User: The target is a PTS EIIB type-1 domain-containing protein from Enterobacterales, possibly just one domain of it, and the design is a 67-residue minibinder.

Target sequence: MRYESLADQIVSTIGGKENISSLVHCATRLRFKLKDRSLADSELLKQTAGIITVVESGGQYQVVIGSHVAMSTMILIINTYRIMRKKPRINKV

Starting binder: SLAELLSGDHDIKIILQPVDGNVEITFEFIVDGKVVGTVTKTIPDDELSAEDALRLHNEALEEVKQQ

The two are predicted to dock like this:
């Protein structure tokens, strides 16, 4: 499984990077705070390979991915860091 | 002890900051909403990858348990 692809799928399915207020992780879960929860498609995310389930609890949108959660978190953090260092290009695909 | 706290449930917050062509990666270990340990690693910005960051994370976890 390519962890970069999974990280991109998670971000797009929860409404994009702009919709994420914060992210932490524990042993098996990514724990997001989202600005607009209605942008997240929980049913699509649950059907995504590599994702065990989705839980909404304690004001967090939690994506359960098991033992490779740290790698997915690193990918998300690094991609966000690279965007902050570079201006996004309008209409880039 | 930190080792006992970190053997249970904890969260990890990761902060990246550019420093003179390098990136400083700070790992904050959080128990019950409080930062109980912090480790900072530095790697050249051109060498930052998810695999390298994961290796540094695993090293930081072992280091903080020894504090």

What is the site like?

Reply: It combines a largely hydrophobic helical face, from target Ala70 to Arg85, with a strand region including target Val24, His25 and Arg31. The binder's first strand runs along His25 and onto the helical face, which its second strand, a loop and its second helix also reach. Every structure and binding outcome here is computed, not measured.

User: Each trial mutates the parent sequence, meaning the best design so far. Is the I12L, A50K variant predicted to lose affinity?

Reply: Yes, so the starting design remains the parent. Binder Ile12 makes a backbone hydrogen bond with target His25, and Ala50, in the second helix, rests against target Ile75. The variant has no reliable pose. Leucine's different branching or lysine's charge beside a hydrophobic residue could be responsible.

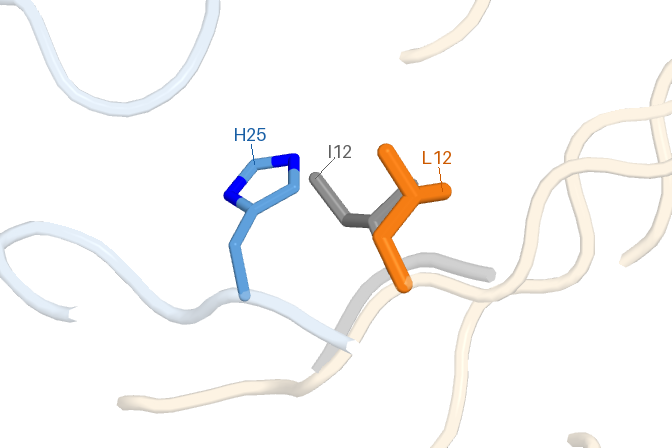
I12L beside target His25, overlaid on the earlier pose, with the old side chain gray, the new one orange and target residues blue. Each close-up shows one of several predicted models, with close polar atoms joined by dashes; only those that persist from model to model count as bonds in the text.

User: Does predicted binding survive I14P intact?

Reply: Yes, and it improves greatly, making this the new parent sequence. Ile14, in the first strand, touches target Met74 and Ile77; proline keeps both and adds Thr73. Binder Phe27 also reaches Met74, and binder His57 gains a hydrogen bond to target His25. The compact ring may let its neighbors settle closer.

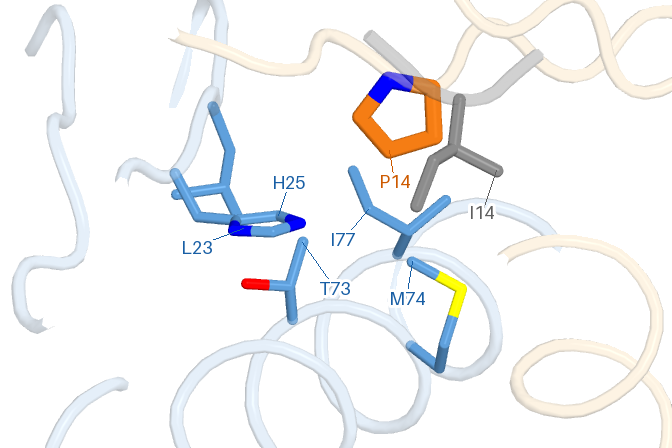
I14P with target Leu23, His25, Thr73, Met74 and Ile77.

User: Is the P14L, L16E variant modelled as a stronger or weaker binder than the parent sequence?

Reply: Much weaker, and it is dropped. Pro14 meets target Thr73, Met74 and Ile77, while Leu16, along the same strand, lies against Ile77, Ile78 and Tyr81. No dependable pose emerges. Burying glutamate in that greasy patch is a plausible cost, though Leu14 may contribute.

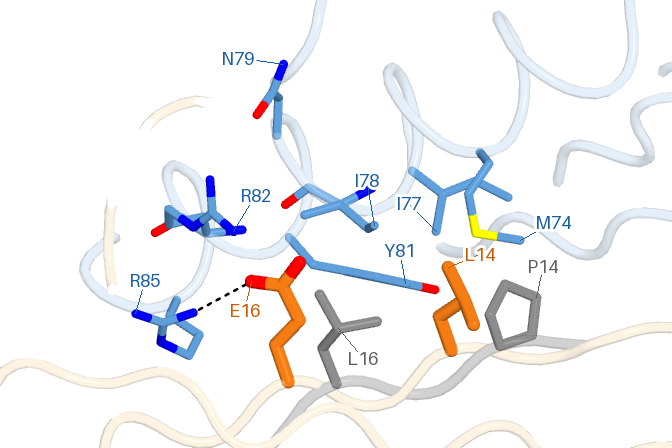
L16E and P14L with target Met74, Ile77, Ile78 and Tyr81.

User: Are V23A and H57N together predicted to strengthen or weaken binding?

Reply: To weaken it greatly, so the parent stays. In the second strand, Ala23 still touches target Tyr81, as valine does. In the second helix, Asn57 keeps target Met74 but loses histidine's hydrogen bond and packing with target His25. That lost link may matter, but neither mutation is tested alone.

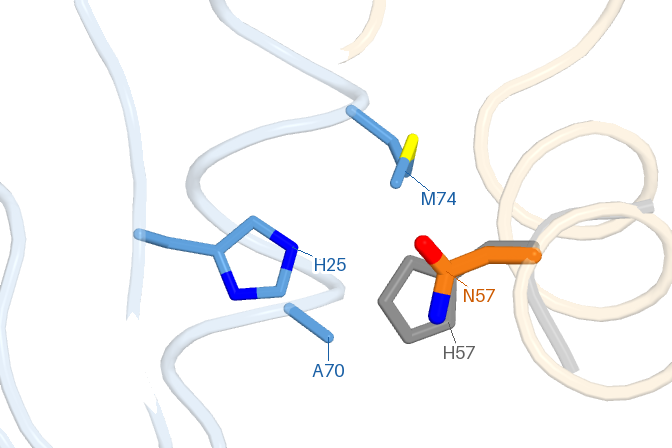
H57N with target His25, Ala70 and Met74.

User: Is the I12F, P18D, V35I, L48Y variant expected to lose affinity?

Reply: Yes, heavily, and it is set aside. In the parent sequence, Ile12 pairs with target His25, Pro18 touches Tyr81, and loop residue Leu48 sits against Ile78 and Tyr81. Val35, in the third strand, has no lasting target contact. The variant cannot be placed reliably. Aromatic bulk or the new charge might disturb the fit.

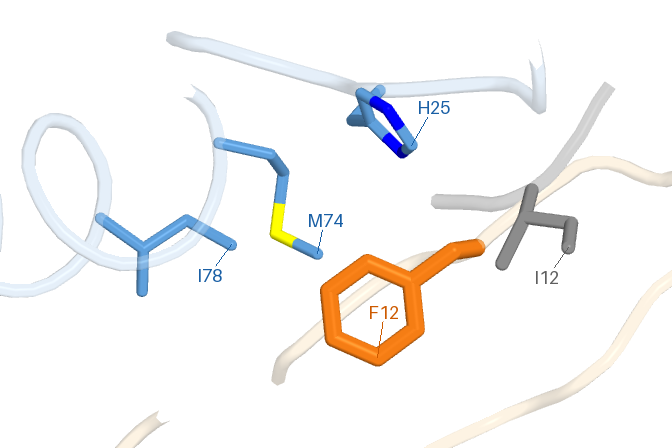
I12F with target His25, Met74 and Ile78.

User: Does modelled binding survive L16K intact?

Reply: No, it weakens sharply, so Leu16 stays. Leucine nestles against target Ile77, Ile78 and Tyr81, whereas the lysine variant finds no convincing pose. This mutation comes alone, so the loss belongs to position 16, probably because a charged group is costly to bury there.

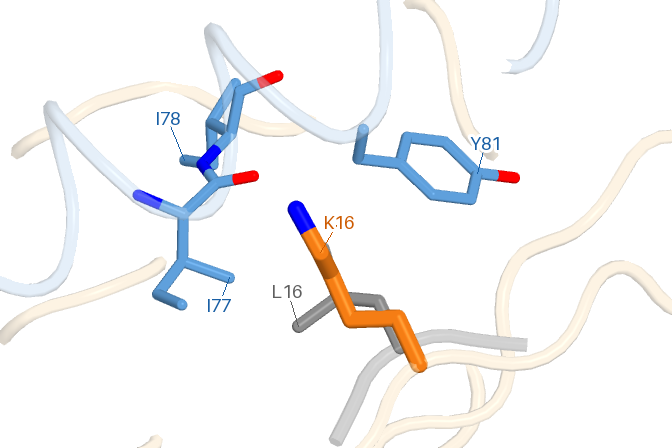
L16K overlaid on the earlier pose, with target Ile77, Ile78 and Tyr81.

User: Is H57E predicted to be a stronger or weaker binder than the parent sequence?

Reply: Stronger, and it becomes the parent. Glutamate keeps the hydrogen bond to target His25 and the contact with Met74, though it no longer packs against His25. Binder Ala50 gains Met74, while Pro14, Phe27 and Leu54 lose some hydrophobic contact. A carboxylate may be a better partner for His25, a residue the shorter asparagine fails to engage.

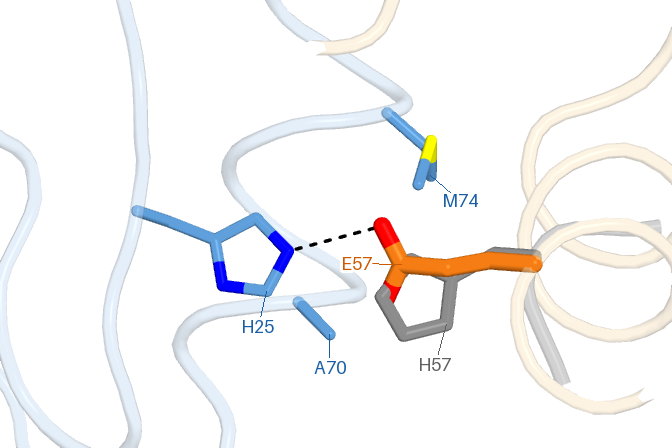
H57E with target His25, Ala70 and Met74.

User: Is L16M predicted to strengthen or weaken binding?

Reply: Neither; predicted binding stays about the same, and the parent keeps leucine. Methionine covers the same target residues, Ile77, Ile78 and Tyr81, and binder Glu51 picks up target Met71. Set beside lysine, this suggests that the patch needs hydrophobic character but allows some freedom of shape.

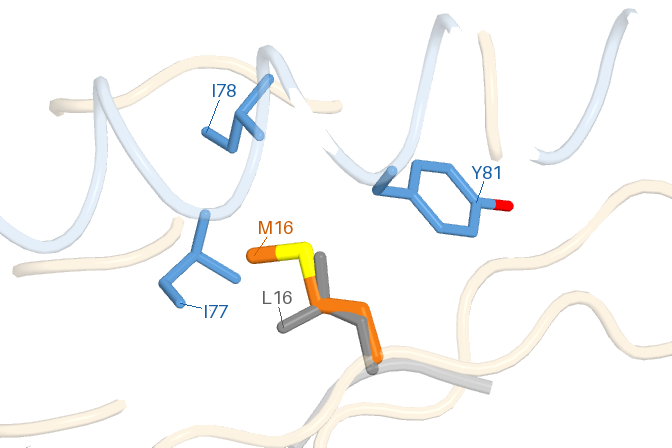
L16M with target Ile77, Ile78 and Tyr81.

User: Does the D11Y, A50V variant lose predicted affinity?

Reply: No, it gains affinity, and both mutations carry forward. Asp11, in the first strand, touches target Val24 and forms a salt bridge with Arg31. Tyrosine trades that bridge for a hydrogen bond and lies against Val24, Cys26 and Arg31. Val50 keeps alanine's contacts with target Met74 and Ile75, and binder Leu54 gains Met71 and Met74. Fuller packing at either spot could explain the gain.

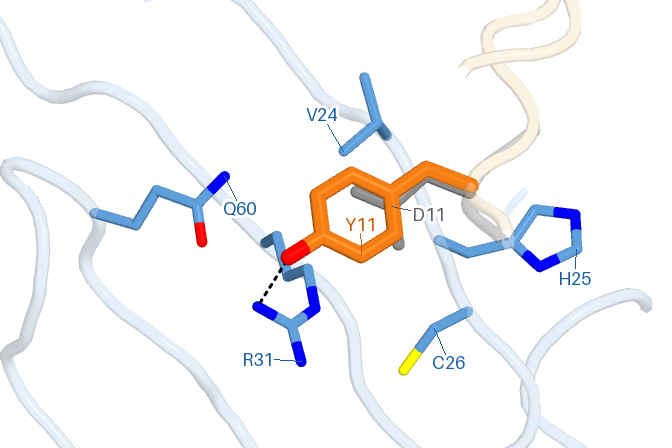
D11Y with target Val24, Cys26 and Arg31.

User: Does computed binding survive Y11L, N22R, D45R and S49T intact?

Reply: Yes, intact but no better, so the parent is unchanged. Leu11 keeps tyrosine's packing without the hydrogen bond to target Arg31. In the loop, Arg45 hydrogen-bonds to target Tyr81, as aspartate does, but brings like charge near Arg85. Binder positions 22 and 49 only graze the target beforehand and touch it even less afterward. Binder Leu48 loses Tyr81. These changes seem tolerated, unless their effects cancel.

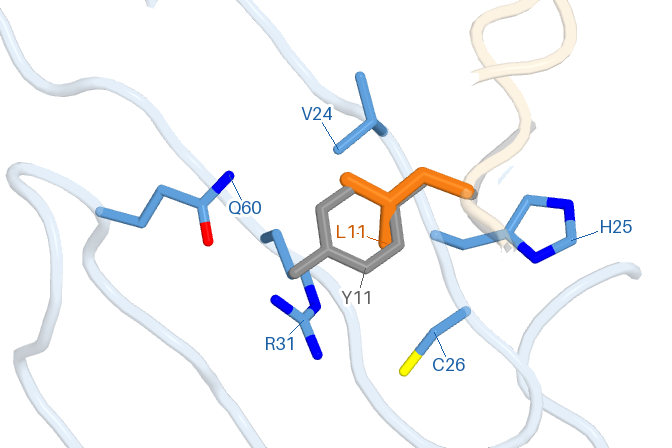
Y11L with target Val24, Cys26 and Arg31.

User: Is the A53L, E57P variant expected to bind more strongly or more weakly than the parent sequence?

Reply: Far more weakly, and it is discarded. Both positions lie in the second helix against target Met74, and Glu57 also hydrogen-bonds to His25. The variant's placement is uncertain. Proline cannot make that side-chain bond and tends to break helices, while leucine may crowd a space that suits alanine.

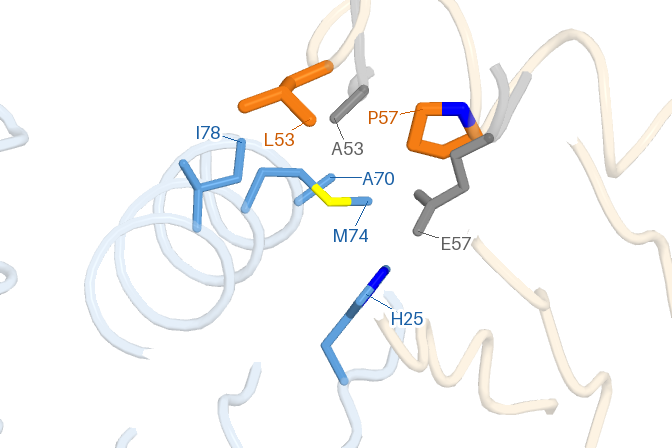
A53L and E57P overlaid on the earlier pose, with target His25, Ala70, Met74 and Ile78.

User: Are I12V, L16E, L48F and L54F predicted to strengthen or weaken binding?

Reply: To weaken it greatly, so none is kept. Binder Ile12 normally meets target His25, Leu16 and Leu48 share Ile78 and Tyr81, and Leu54 covers Ala70, Met71 and Met74. No trustworthy pose remains. Charge at position 16 is a suspect, given the lysine result, but the phenylalanines or valine could also hurt.

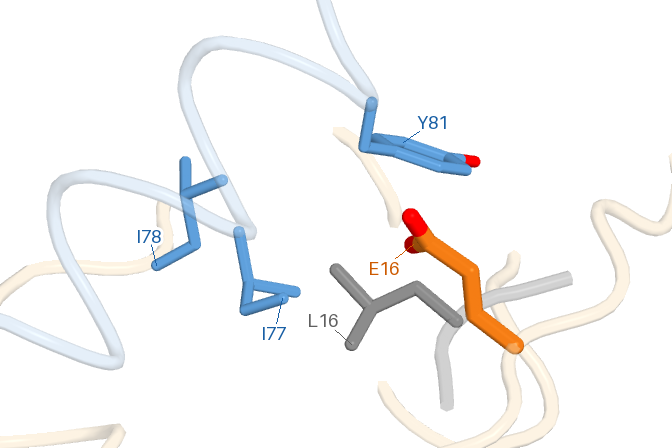
L16E overlaid on the earlier pose, with target Ile77, Ile78 and Tyr81.

User: Is the Y11D, P14I, D45E, L54V variant predicted to lose affinity?

Reply: No, it gains affinity and becomes the parent sequence. Asp11 restores the salt bridge to target Arg31 but gives up Cys26. Ile14 keeps target Met74 and loses proline's contact with Thr73. Glu45 retains the hydrogen bond to target Tyr81, now also leans on it, and forms a salt bridge with Arg85. Val54 preserves leucine's contacts.

The salt bridges may help, but no mutation is isolated. Evidently proline at 14 is dispensable in this setting, despite its earlier benefit.

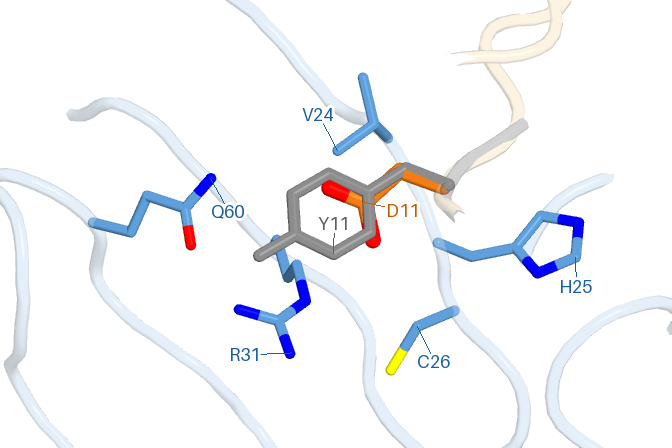
Y11D with target Val24, Cys26 and Arg31.

User: Does predicted binding survive S49A intact?

Reply: Yes, essentially unchanged, and the parent keeps serine. Either residue at this loop position merely brushes target Ile78 and Arg82, so the hydroxyl appears to contribute little.

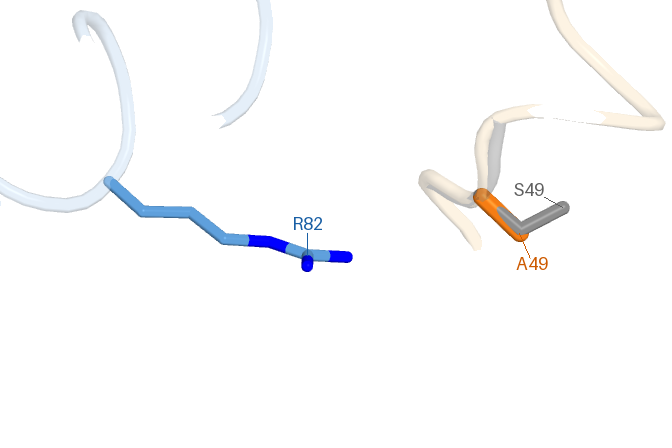
S49A with target Arg82.

User: Is the I12Q, L48Y variant modelled as stronger or weaker than the parent sequence?

Reply: Much weaker, so it is not adopted. Gln12 keeps isoleucine's backbone hydrogen bond and contact with target His25. Tyr48 keeps target Ile78 and the backbone hydrogen bond to Arg82, but its packing moves from Tyr81 to Arg82. These contacts do not explain so large a drop, since an earlier variant loses the same Tyr81 contact without apparent cost.

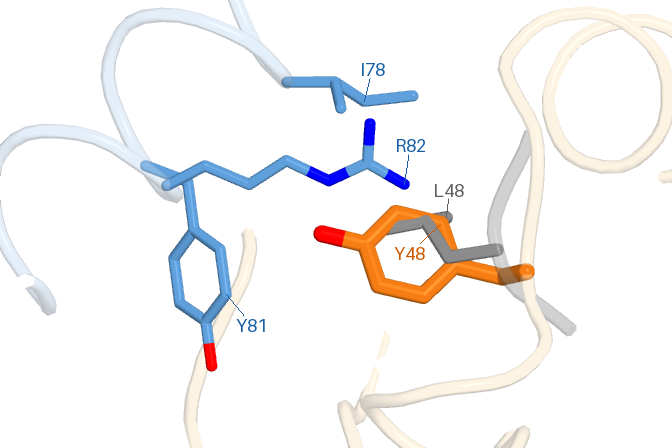
L48Y with target Ile78, Tyr81 and Arg82.

User: Are H10Y, I12L, I14V and A53M predicted to strengthen or weaken binding?

Reply: To weaken it severely, leaving the parent in place. Binder His10, in a loop, skims target His25 and Cys26, Ile12 pairs with His25, and Ile14 and Ala53 touch Met74. The variant has no well-defined pose. Replacing Ile12 and enlarging Ala53 both echo earlier losses, but the cause remains unresolved.

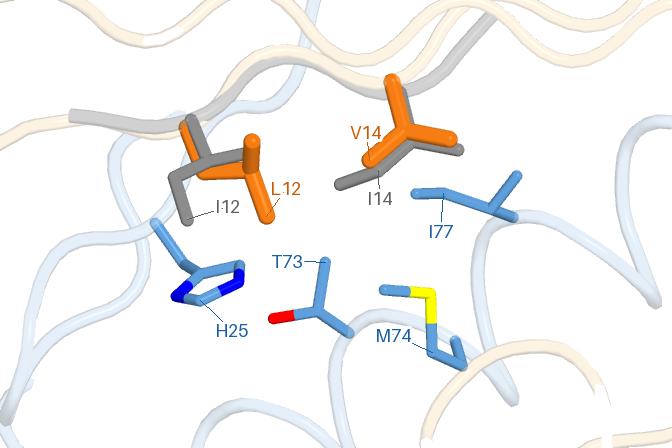
I12L and I14V with target His25, Thr73, Met74 and Ile77.

User: Does the L16N, P18K variant lose modelled affinity?

Reply: Yes, a great deal, and it is dropped. The pose shifts: Asn16 touches target Thr80 instead of Ile77, Ile78 and Tyr81, and Lys18 loses proline's hold on Tyr81 and Arg85. Binder Glu45 also lets go of Tyr81 and Arg85. Polar replacements seem to remove the hydrophobic anchor for this end of the strand.

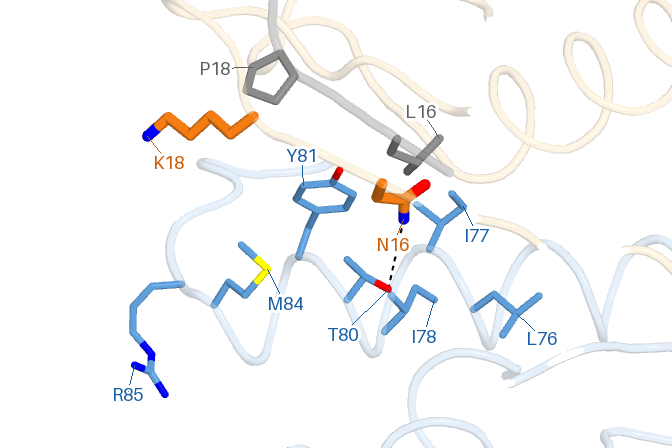
L16N and P18K with target Ile77, Ile78, Thr80, Tyr81 and Arg85.

User: Which design comes out best overall?

Reply: The parent sequence produced by Y11D, P14I, D45E and L54V. It is predicted to bind far better than the start, with a confidently modelled interface. Positions 11 and 14 have reverted, leaving D45E, A50V, L54V and H57E as the net mutations.

Final binder: SLAELLSGDHDIKIILQPVDGNVEITFEFIVDGKVVGTVTKTIPEDELSVEDAVRLENEALEEVKQQ

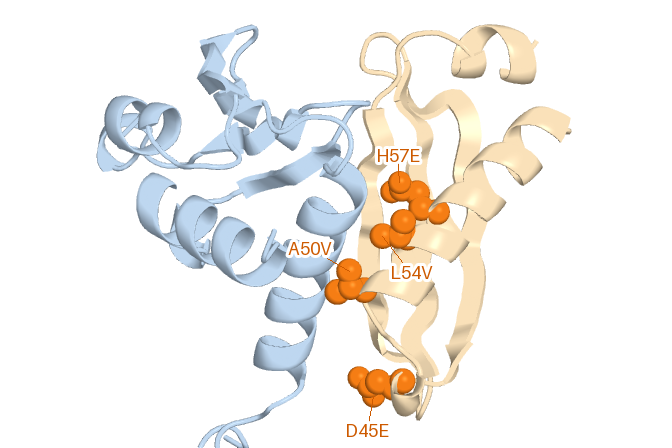
The final complex, with the target pale blue, the binder pale orange and side chains that differ from the start as orange spheres.

User: What does this target want from a binder?

Reply: The predictions favor a hydrophobic center with polar partners at its edges. Binder position 16 needs a nonpolar side chain, leucine or methionine, against target Ile77, Ile78 and Tyr81, with Pro18, Val23 and Leu48 nearby. Around target Met74, they favor compact nonpolar residues: proline or isoleucine at 14, alanine at 53, and valine at 50 and 54.

Target His25 is held by the backbone of binder Ile12 and by Glu57, which outperforms histidine on its own. Binder Asp11 and Glu45 pair with target Arg31 and Arg85, although both positions accept other chemistry, and position 49 is permissive.

The clearest thing to avoid is a charged or polar residue at 16. Replacing Ile12 or Pro18, putting aromatics at 48, enlarging Ala53 and removing the hydrogen bond from 57 also accompany predicted losses, but only alongside other mutations, so those warnings are less certain.